Editing a minibinder against choline-phosphate cytidylyltransferase

How does a small protein cover an oily surface while also satisfying the polar groups scattered through it? That is the problem at this site on choline-phosphate cytidylyltransferase from Ecdysozoa, where hydrophobic side chains lie among an aspartate, glutamines and the backbone of a strand. Burying carbon is generally favorable, but a polar group taken out of water needs a new partner. All structures and outcomes here come from computation, and none from experiment.

The target sequence: MSTEHRKRIIKTSTDPDNEVFRKTRNIDNTSSSRCSKAERYGTVESPNRLALIKPAPYSDDPEVIAQRACIDYSQKITLEMARSGKAGRPVRVFADGVYDLFHYGHANQLLQAKCAFPNVYLIVGVCGDAETLKYKGRTVTSENERYEGVRHCRYVDEVYRNAPWFCTVEFLKNLKVFVL

The starting binder, 76 residues long: EPAFKVFGFAVDEDGEISQTKSPEEVLPKGNPEDYETRVYVIVETKNGNEILITASASYSAEEDEASYSAEVERLN

Structure prediction before any mutation:
């Protein structure tokens, strides 16, 4: 690898005649439907059930801040460790977008981000109304509606509200997407 | 085996990008509105190089076209 910063870019597009069909049969993953028989008797509150019915937290929630502060930076994650699932902790992956009128296409993109490696913690940045208006245009739904839509997607572990339009390495580092 | 796979792109342990699927094999779906997601991860190659992997998927309603890209940037 040379000492200069080099970008290698590969771009691919589809035309309308090459539409790719969707394999969506298991997006609502049946793992949540395997809840124990305890639900049938109504006597035991399962911590896993409570996690399944709560939407993803926000990056500035106290419990999220505390969890992020405890991540062990002394252990770097290599591509091999990430690929093999042997990192000892989830690989933190950041995705961003506007997510107006959240639909299955957005969910499919987030599924692919969640599946980048076998063990991913997916943080999704959602751009706020002000920056979206400035750089793209008006949305149909408000930023709060867009935050809510995304945080209810089963692949999303954390939502960063009012994400910067231009994602920087420093920003990623603050969310510990960056591993030293 | 590829180390990173998103939107039909792969990045190997040396940080080299390749396209592993055609756009037709990826399941791009949208409505008549534009939509996109960009995905970012930072990892270390086997040689100790720190890389930022960025993958992007977008749909343009005007062009009626899905567009996917990926890039790798060395950070150190």
């Amino acid at each position: 690898m040379s000492t200069e910063h080099r970008k290698r870019i590969i771009k691919t597009s589809t035309d309308p005649d090459n539409e790719v069909f969707r394999k969506t049969r298991n997006i609502d993953n049946t793992s949540s439907s395997r809840c124990s028989k305890a639900e049938r008797y109504g006597t035991v509150e399962s911590p896993n059930r409570l996690a399944l019915i709560k939407p993803a937290p926000y990056s500035d929630d106290p419990e999220v801040i505390a969890q992020r502060a405890c991540i062990d930076y002394s252990q770097k994650i290599t591509l091999e460790m990430a690929r093999s699932g042997k990192a000892g902790r989830p690989v933190r992956v950041f995705a961003d977008g506007v997510y107006d009128l959240f639909h299955y296409g957005h969910a499919n993109q987030l599924l692919q981000a969640k599946c980048a490696f076998p063990n991913v913690y997916l943080i999704v940045g959602v751009c706020g109304d002000a920056e979206t208006l400035k750089y793209k245009g008006r949305t149909v739904t408000s930023e709060n509606e867009r935050y809510e839509g995304v945080r209810h997607c089963r692949y999303v572990d954390e939502v960063y509200r009012n994400a910067p339009w231009f994602c920087t390495v420093e920003f990623l580092k603050n969310l510990k997407v960056f591993v030293l | 085996e590829p180390a990173f796979k998103v939107f039909g792109f792969a990045v190997d342990e040396d940080g080299e990008i390749s396209q592993t699927k055609s756009p037709e094999e990826v399941l791009p779906k949208g409505n008549p509105e534009d939509y996109e997601t960009r995905v970012y991860v930072i990892v270390e190659t086997k040689n100790g190089n720190e890389i930022l992997i960025t993958a992007s998927a977008s749909y343009s309603a005007e062009e009626d076209e899905a567009s996917y890209s990926a890039e790798v940037e060395r950070l150190n």

The binder's fourth strand runs across the site, pairing its backbone with target F94 and D96. Its first strand lies against target A116 and F117, and its sixth follows the target from I10 to T14. We compare each mutant of the binder with the baseline, meaning the best design so far.

Binder F9, in the second strand, rests on target I10. Binder E44, in the fourth, forms a salt bridge with target K76, touches T78 and makes backbone hydrogen bonds with I77 and L79. What do F9→R and E44→L do together?

Result: The pair is predicted to be tolerated, and the baseline stays. R9 finds no lasting partner, while L44 keeps the backbone bonds and lies against target K76 and T78. The binder shifts, and its R38 loses a salt bridge to target D96 and a hydrogen bond to W165. Position 44 may work mainly through its backbone.

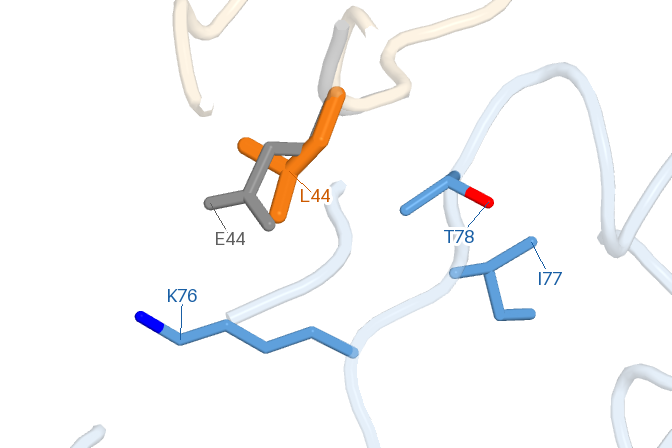
E44→L is shown with the old side chain in gray, the new one in orange, and target K76, I77 and T78 in blue. Each close-up shows one of several predicted models, with close polar atoms joined by dashes; the discussion ignores those that don't recur across predictions.

Binder E24 sits in a loop and just grazes target N18. What happens when E24→D keeps the charge but shortens the side chain by a carbon?

Result: The modelled interaction is essentially unchanged, so the edit is not kept. D24 settles against target T14, apparently an exchange of little consequence here.

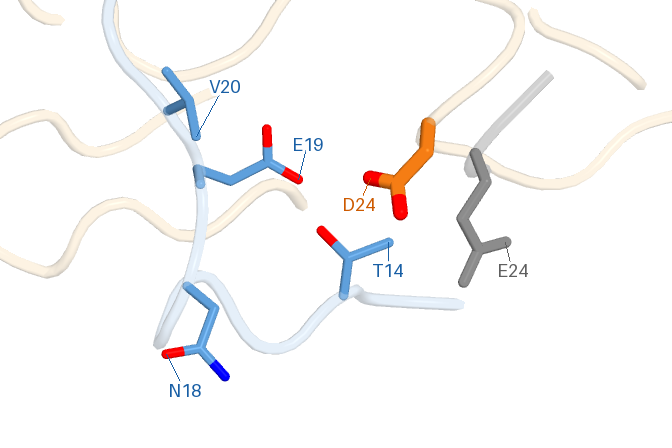
E24→D is shown with target T14, N18, E19 and V20.

Binder F4, in the first strand, covers target A116 and F117. Binder Y40, in the fourth, nestles among target F94, D96, C167 and L172 and hydrogen-bonds to D96. How does a mutant with F4→Q and Y40→F fare?

Result: It is predicted to be severely damaging. Q4 moves to target L79, and F40 keeps the ring contacts but has no hydroxyl for target D96. The binder shifts, taking its V6 off target A116 and its V41 off target V93. Lost hydrophobic cover and the lost hydrogen bond are both plausible causes, and this mutant cannot separate them.

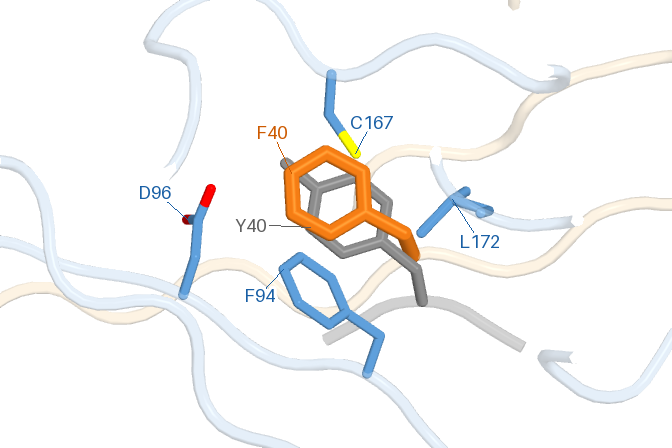
Y40→F is shown among target F94, D96, C167 and L172.

Now take binder Y40 alone, with its ring against target F94 and its hydrogen bond to the acidic D96. What does Y40→K, a flexible chain with a positive tip, do there?

Result: This edit is expected to hurt. K40 retains the backbone bond to target F94 and still touches C167 and L172, but its side chain leaves F94 and forms no salt bridge with D96. A flexible chain probably fills this space less well than a flat ring.

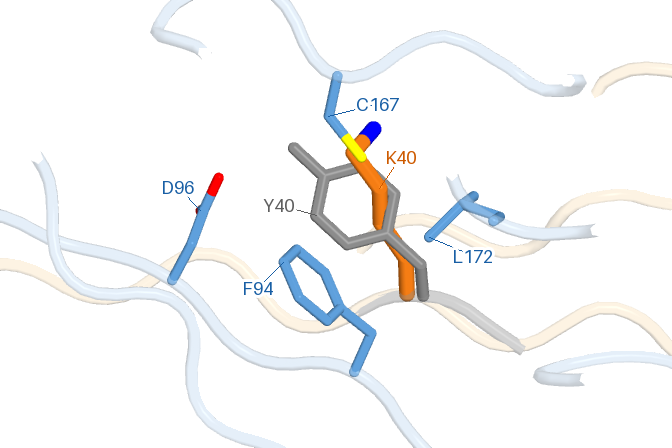
Y40→K is shown with target F94, D96, C167 and L172.

Histidine offers a smaller ring that can also form hydrogen bonds. How does Y40→H compare with the tyrosine beside target F94 and D96?

Result: The modelled interaction gets weaker. H40 hydrogen-bonds to target D96 and contacts F94, C167 and L172, but no longer packs against D96. Binder E24 and E33 gain contacts, while binder E44 loses those with target I77 and T78. The hydrogen bond alone seems insufficient, suggesting that tyrosine's size and reach matter too.

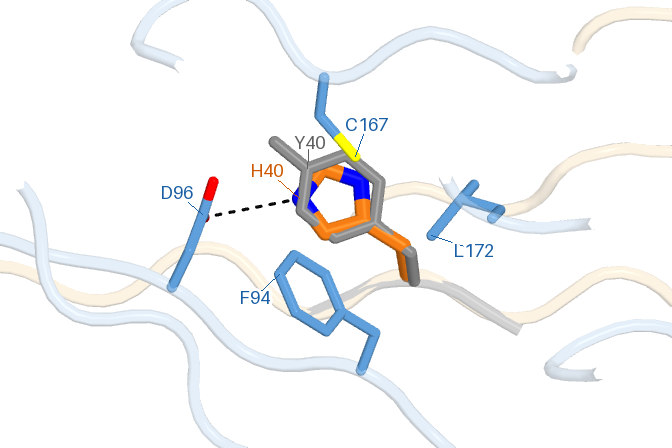
Y40→H appears with target F94, D96, C167 and L172.

Binder E25, in a loop, has no regular target partner, and binder A66, in the sixth strand, pairs its backbone with target T14. What follows from E25→D with A66→V?

Result: The pair is predicted to be advantageous, and this mutant becomes the baseline. D25 only brushes target E19, and V66 gives up the backbone bond for a faint contact with target T12. Binder E33 now meets target L101. Valine generally suits strands, but the contacts do not explain the gain, and neither edit can take the credit alone.

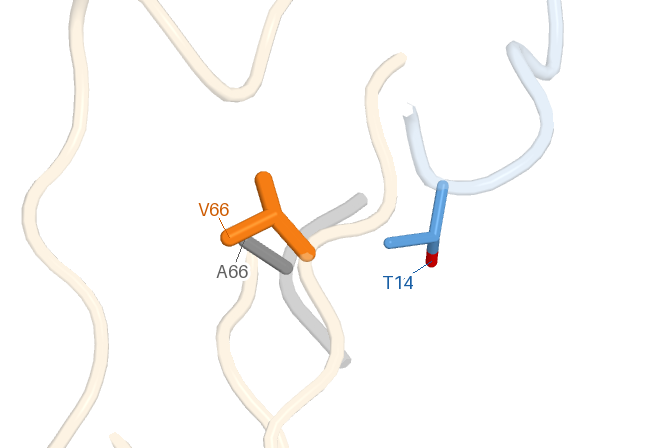
A66→V is shown with target T14.

In the binder's fourth strand, T37 hydrogen-bonds to target Y99 and Q109, and V39 sits against target A113. What if both grow, through T37→R and V39→F?

Result: The modelled interaction gets much weaker, and the binder can no longer be placed reliably on the target. There are thus no new contacts to read. Crowding or the loss of threonine's hydrogen bonds could be responsible, through either edit or both.

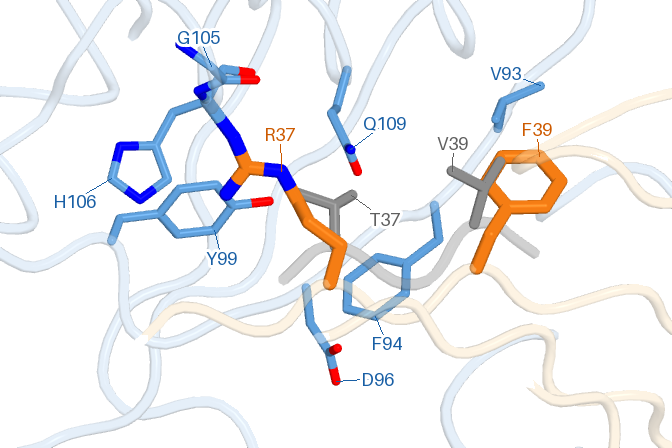
T37→R and V39→F are shown with target residues including V93, F94, D96, Y99 and Q109.

On the same binder strand, E36 lightly touches target D96, G97, Y99 and Q109, while V43 leans on target L79. What would you expect from E36→V with V43→I?

Result: Together they are expected to hurt. V36 remains marginal, and I43 leaves target L79 and only skims L180. The binder moves, trading several contacts elsewhere. The extra carbon at 43 may fit poorly beside target L79, although the edit at 36 could also contribute.

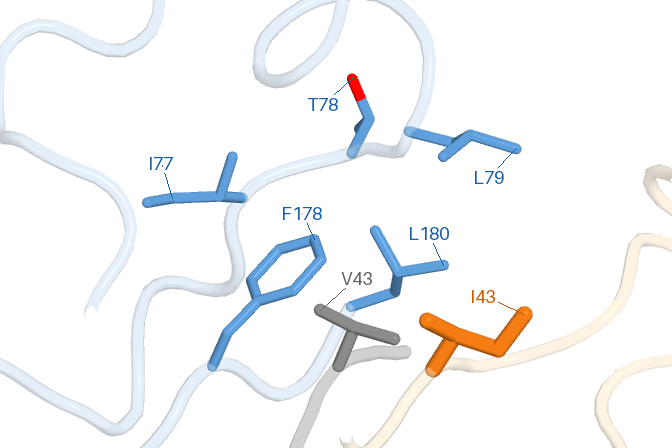
V43→I is shown with target I77, T78, L79, F178 and L180.

Binder V26, in a loop, hydrogen-bonds through its backbone to target Q112. Binder R38, in the fourth strand, pairs backbones and forms a salt bridge with target D96, and also bonds to the backbone of target W165. What do V26→L and R38→H change?

Result: Predicted binding stays about level, and the baseline stands. H38 keeps only the backbone pairing, and L26 just reaches target N108. As the binder shifts, its K5 gains a backbone bond with target A116. Either the arginine's side-chain bonds are dispensable or new contacts make up for them.

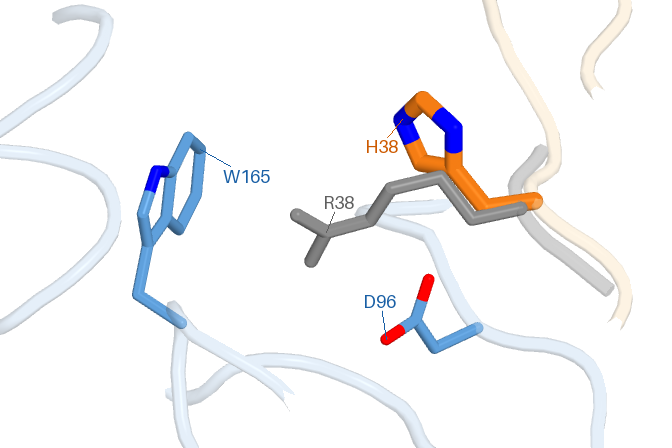
R38→H is shown with target D96 and W165.

In the baseline carrying D25 and V66, binder loop residue E24 lies at the fringe of target T14. What does E24→D do in this setting?

Result: Here the edit is expected to help, and it joins the baseline. D24 has no persistent target contact, and the shifted binder loses the contacts of its P28 with target N108 and its E33 with target L101. None of this explains the gain. Since the same edit is neutral in the starting design, it may act through loop shape, together with neighboring D25.

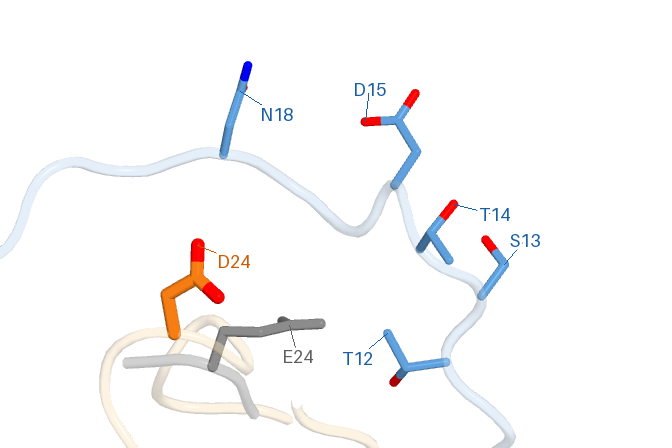
E24→D is shown with target T12, S13, T14, D15 and N18.

Binder K29, in a loop, grazes target Y104, and binder E44 now holds only its backbone bond to target L79. What happens when K29→L and E44→V replace both charges with hydrocarbon?

Result: This mutant is predicted to be highly damaging. L29 has no stable contact, whereas V44 touches target K76 and bonds to the backbones of I77 and L79. The binder shifts, its V26 losing target Q112 and its L27 losing target Q109. A disturbed loop is a possible cause, though the pair alone cannot assign blame.

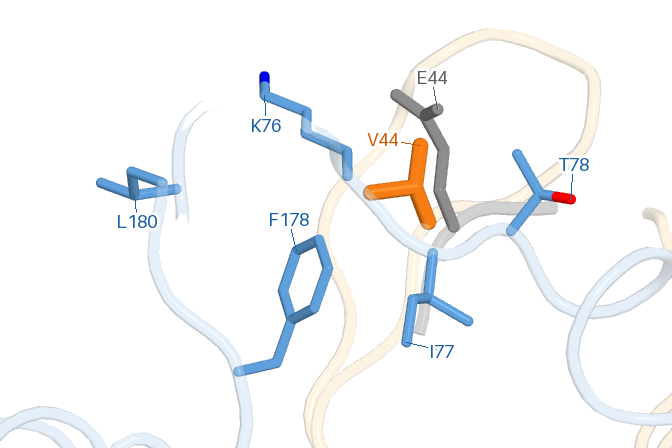
E44→V is shown with target K76, I77, T78, F178 and L180.

Binder A70, in the sixth strand, is only just in reach of target I9 and I10. How does the larger side chain of A70→L fare near these oily residues?

Result: The modelled interaction gets weaker. L70 makes a backbone bond with target I9 but gains no side-chain packing, and the binder moves, bringing its P28 onto target G105. The added bulk may have nowhere useful to go, though the contacts leave the cause unclear.

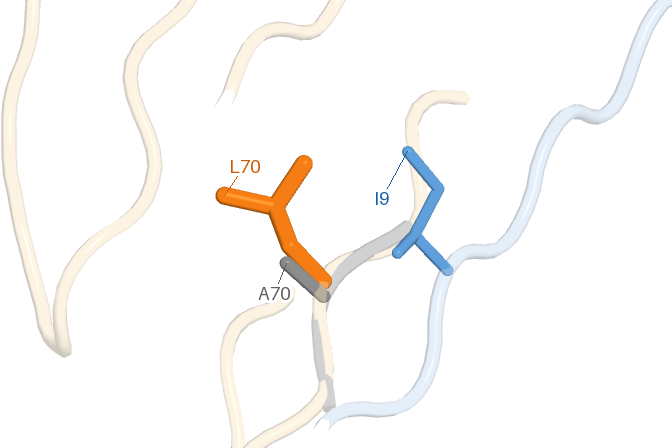
A70→L is shown with target I9.

Return to binder E44 and its backbone bond with target L79. What does E44→V do by itself?

Result: It is predicted to be tolerated, without displacing the baseline. V44 again meets target K76 and pairs with I77 and L79, while a shift takes binder E50 off target L180. As with leucine, the backbone bonding survives, which suggests that this position does not need a charge.

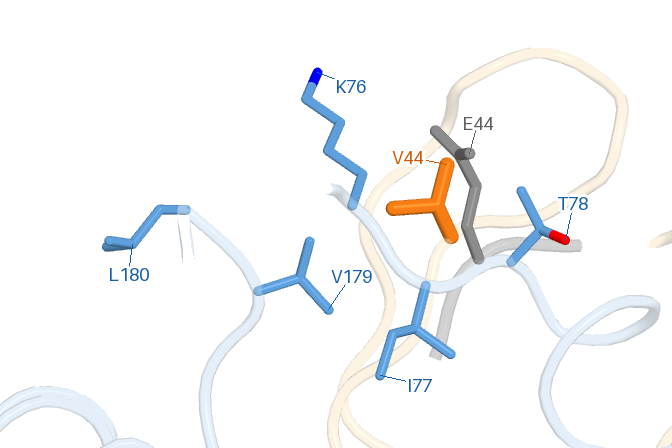
E44→V appears with target K76, I77, T78, V179 and L180.

And what about K29→L by itself, replacing the binder lysine that brushes target Y104?

Result: The edit is expected to hurt, though less than the pair. L29 now lies against target R6 and K7, and the binder repositions, gaining some contacts while its E50 loses target L180. Leucine may favor a less suitable loop arrangement. The single mutants point to K29→L as the main liability in the pair, apparently aggravated by E44→V.

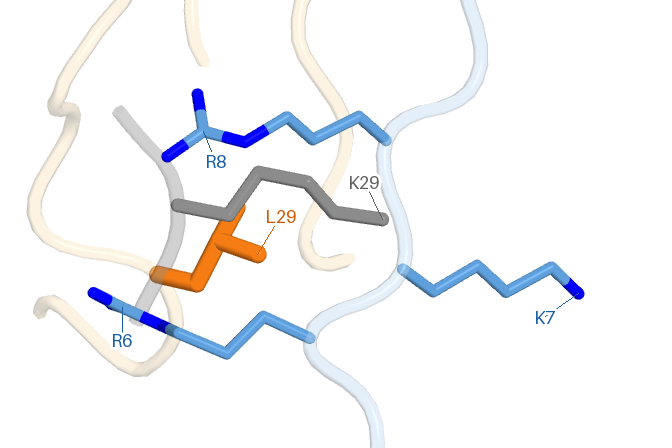
K29→L is shown with target R6, K7 and R8.

Binder E1, at the start of the chain, hydrogen-bonds through its backbone to target R83. What comes of reversing its charge with E1→R?

Result: The modelled interaction hardly changes, and the edit is set aside. R1 sits near the like charge of target R83, while the shifted binder brings its A3 against that residue. A mobile, water-exposed chain end can probably soften the repulsion.

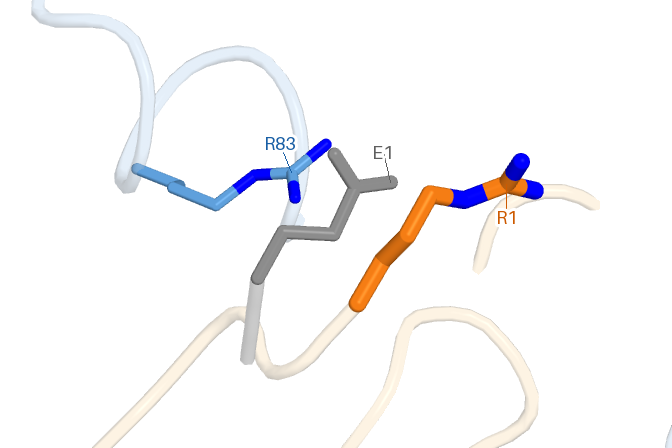
E1→R is shown with target R83.

Binder Y40 still touches target F94, D96, C167 and L172. What does Y40→V, a small branched residue well suited to strands, do here?

Result: It is predicted to be strongly damaging. V40 keeps the backbone bond to target F94, but its side chain reaches only L172. Taken with lysine and histidine, this suggests that the pocket needs both a broad ring and a partner for target D96.

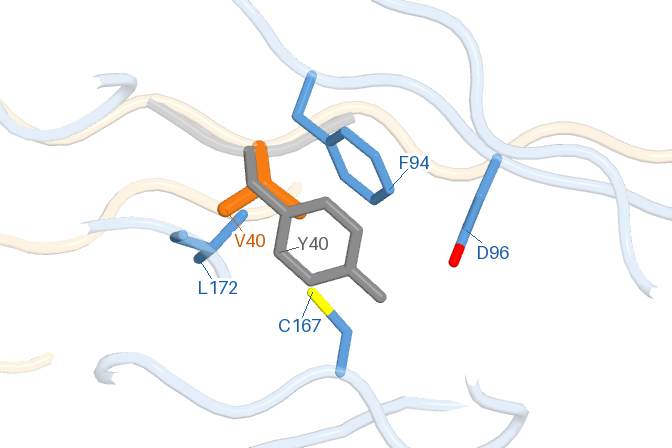
Y40→V is shown among target F94, D96, C167 and L172.

Binder E71, in the sixth strand, forms a salt bridge with target K7 in the starting design but only skims target R8 and I9 in the baseline. What does trimming it with E71→A do?

Result: The edit is predicted to be tolerated, and the baseline stays. A71 has no consistent partner, and a shift brings binder P28 onto target N108. The glutamate probably contributes little in this arrangement.

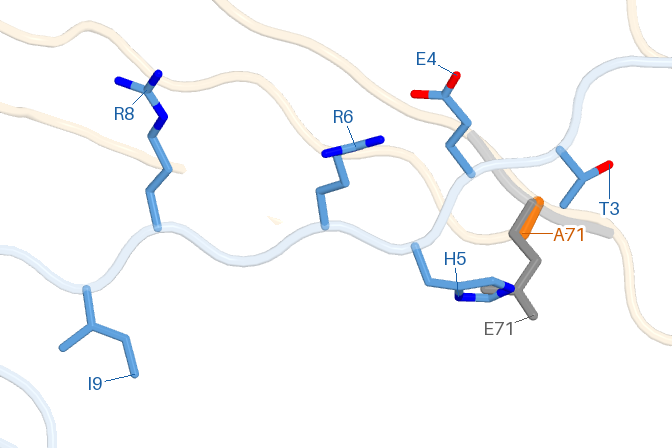
E71→A is shown with target T3, E4, H5, R6, R8 and I9.

The best design overall carries E24→D, E25→D and A66→V. Its modelled interaction is much stronger than the starting design's and its interface is confidently predicted, although none of the edited residues makes a firm target contact.

Its sequence: EPAFKVFGFAVDEDGEISQTKSPDDVLPKGNPEDYETRVYVIVETKNGNEILITASASYSAEEDEVSYSAEVERLN

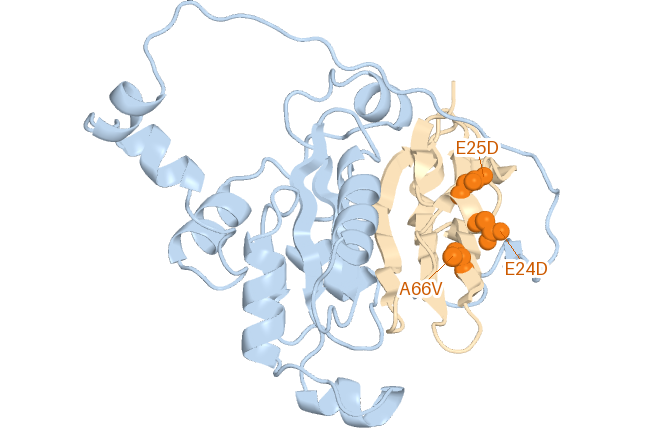
The whole final complex shows the target in pale blue, the binder in pale orange, and the side chains that differ from the start as orange spheres.

So what does this target want from a binder? The predictions favor a fourth strand whose backbone pairs with target D96, F94 and L79 through binder positions 38, 40 and 44. The clearest side-chain preference is tyrosine at 40, whose ring fills a largely oily pocket while its hydroxyl serves target D96. Around it, the modelled interface uses small, polar T37 for target Y99 and Q109, compact V39 and V43 for target A113 and L79, and aromatic F4 for target A116 and F117, though these binder positions are tested only in paired edits. Binder F7, Y35, V41 and I42 add packing that remains untested.

At the margins, the predictions favor aspartates at binder 24 and 25 alongside valine at 66, and they allow some freedom at 1, 44 and 71. They argue against replacing binder Y40, enlarging 37 and 39 together, or putting leucine at 29 or 70.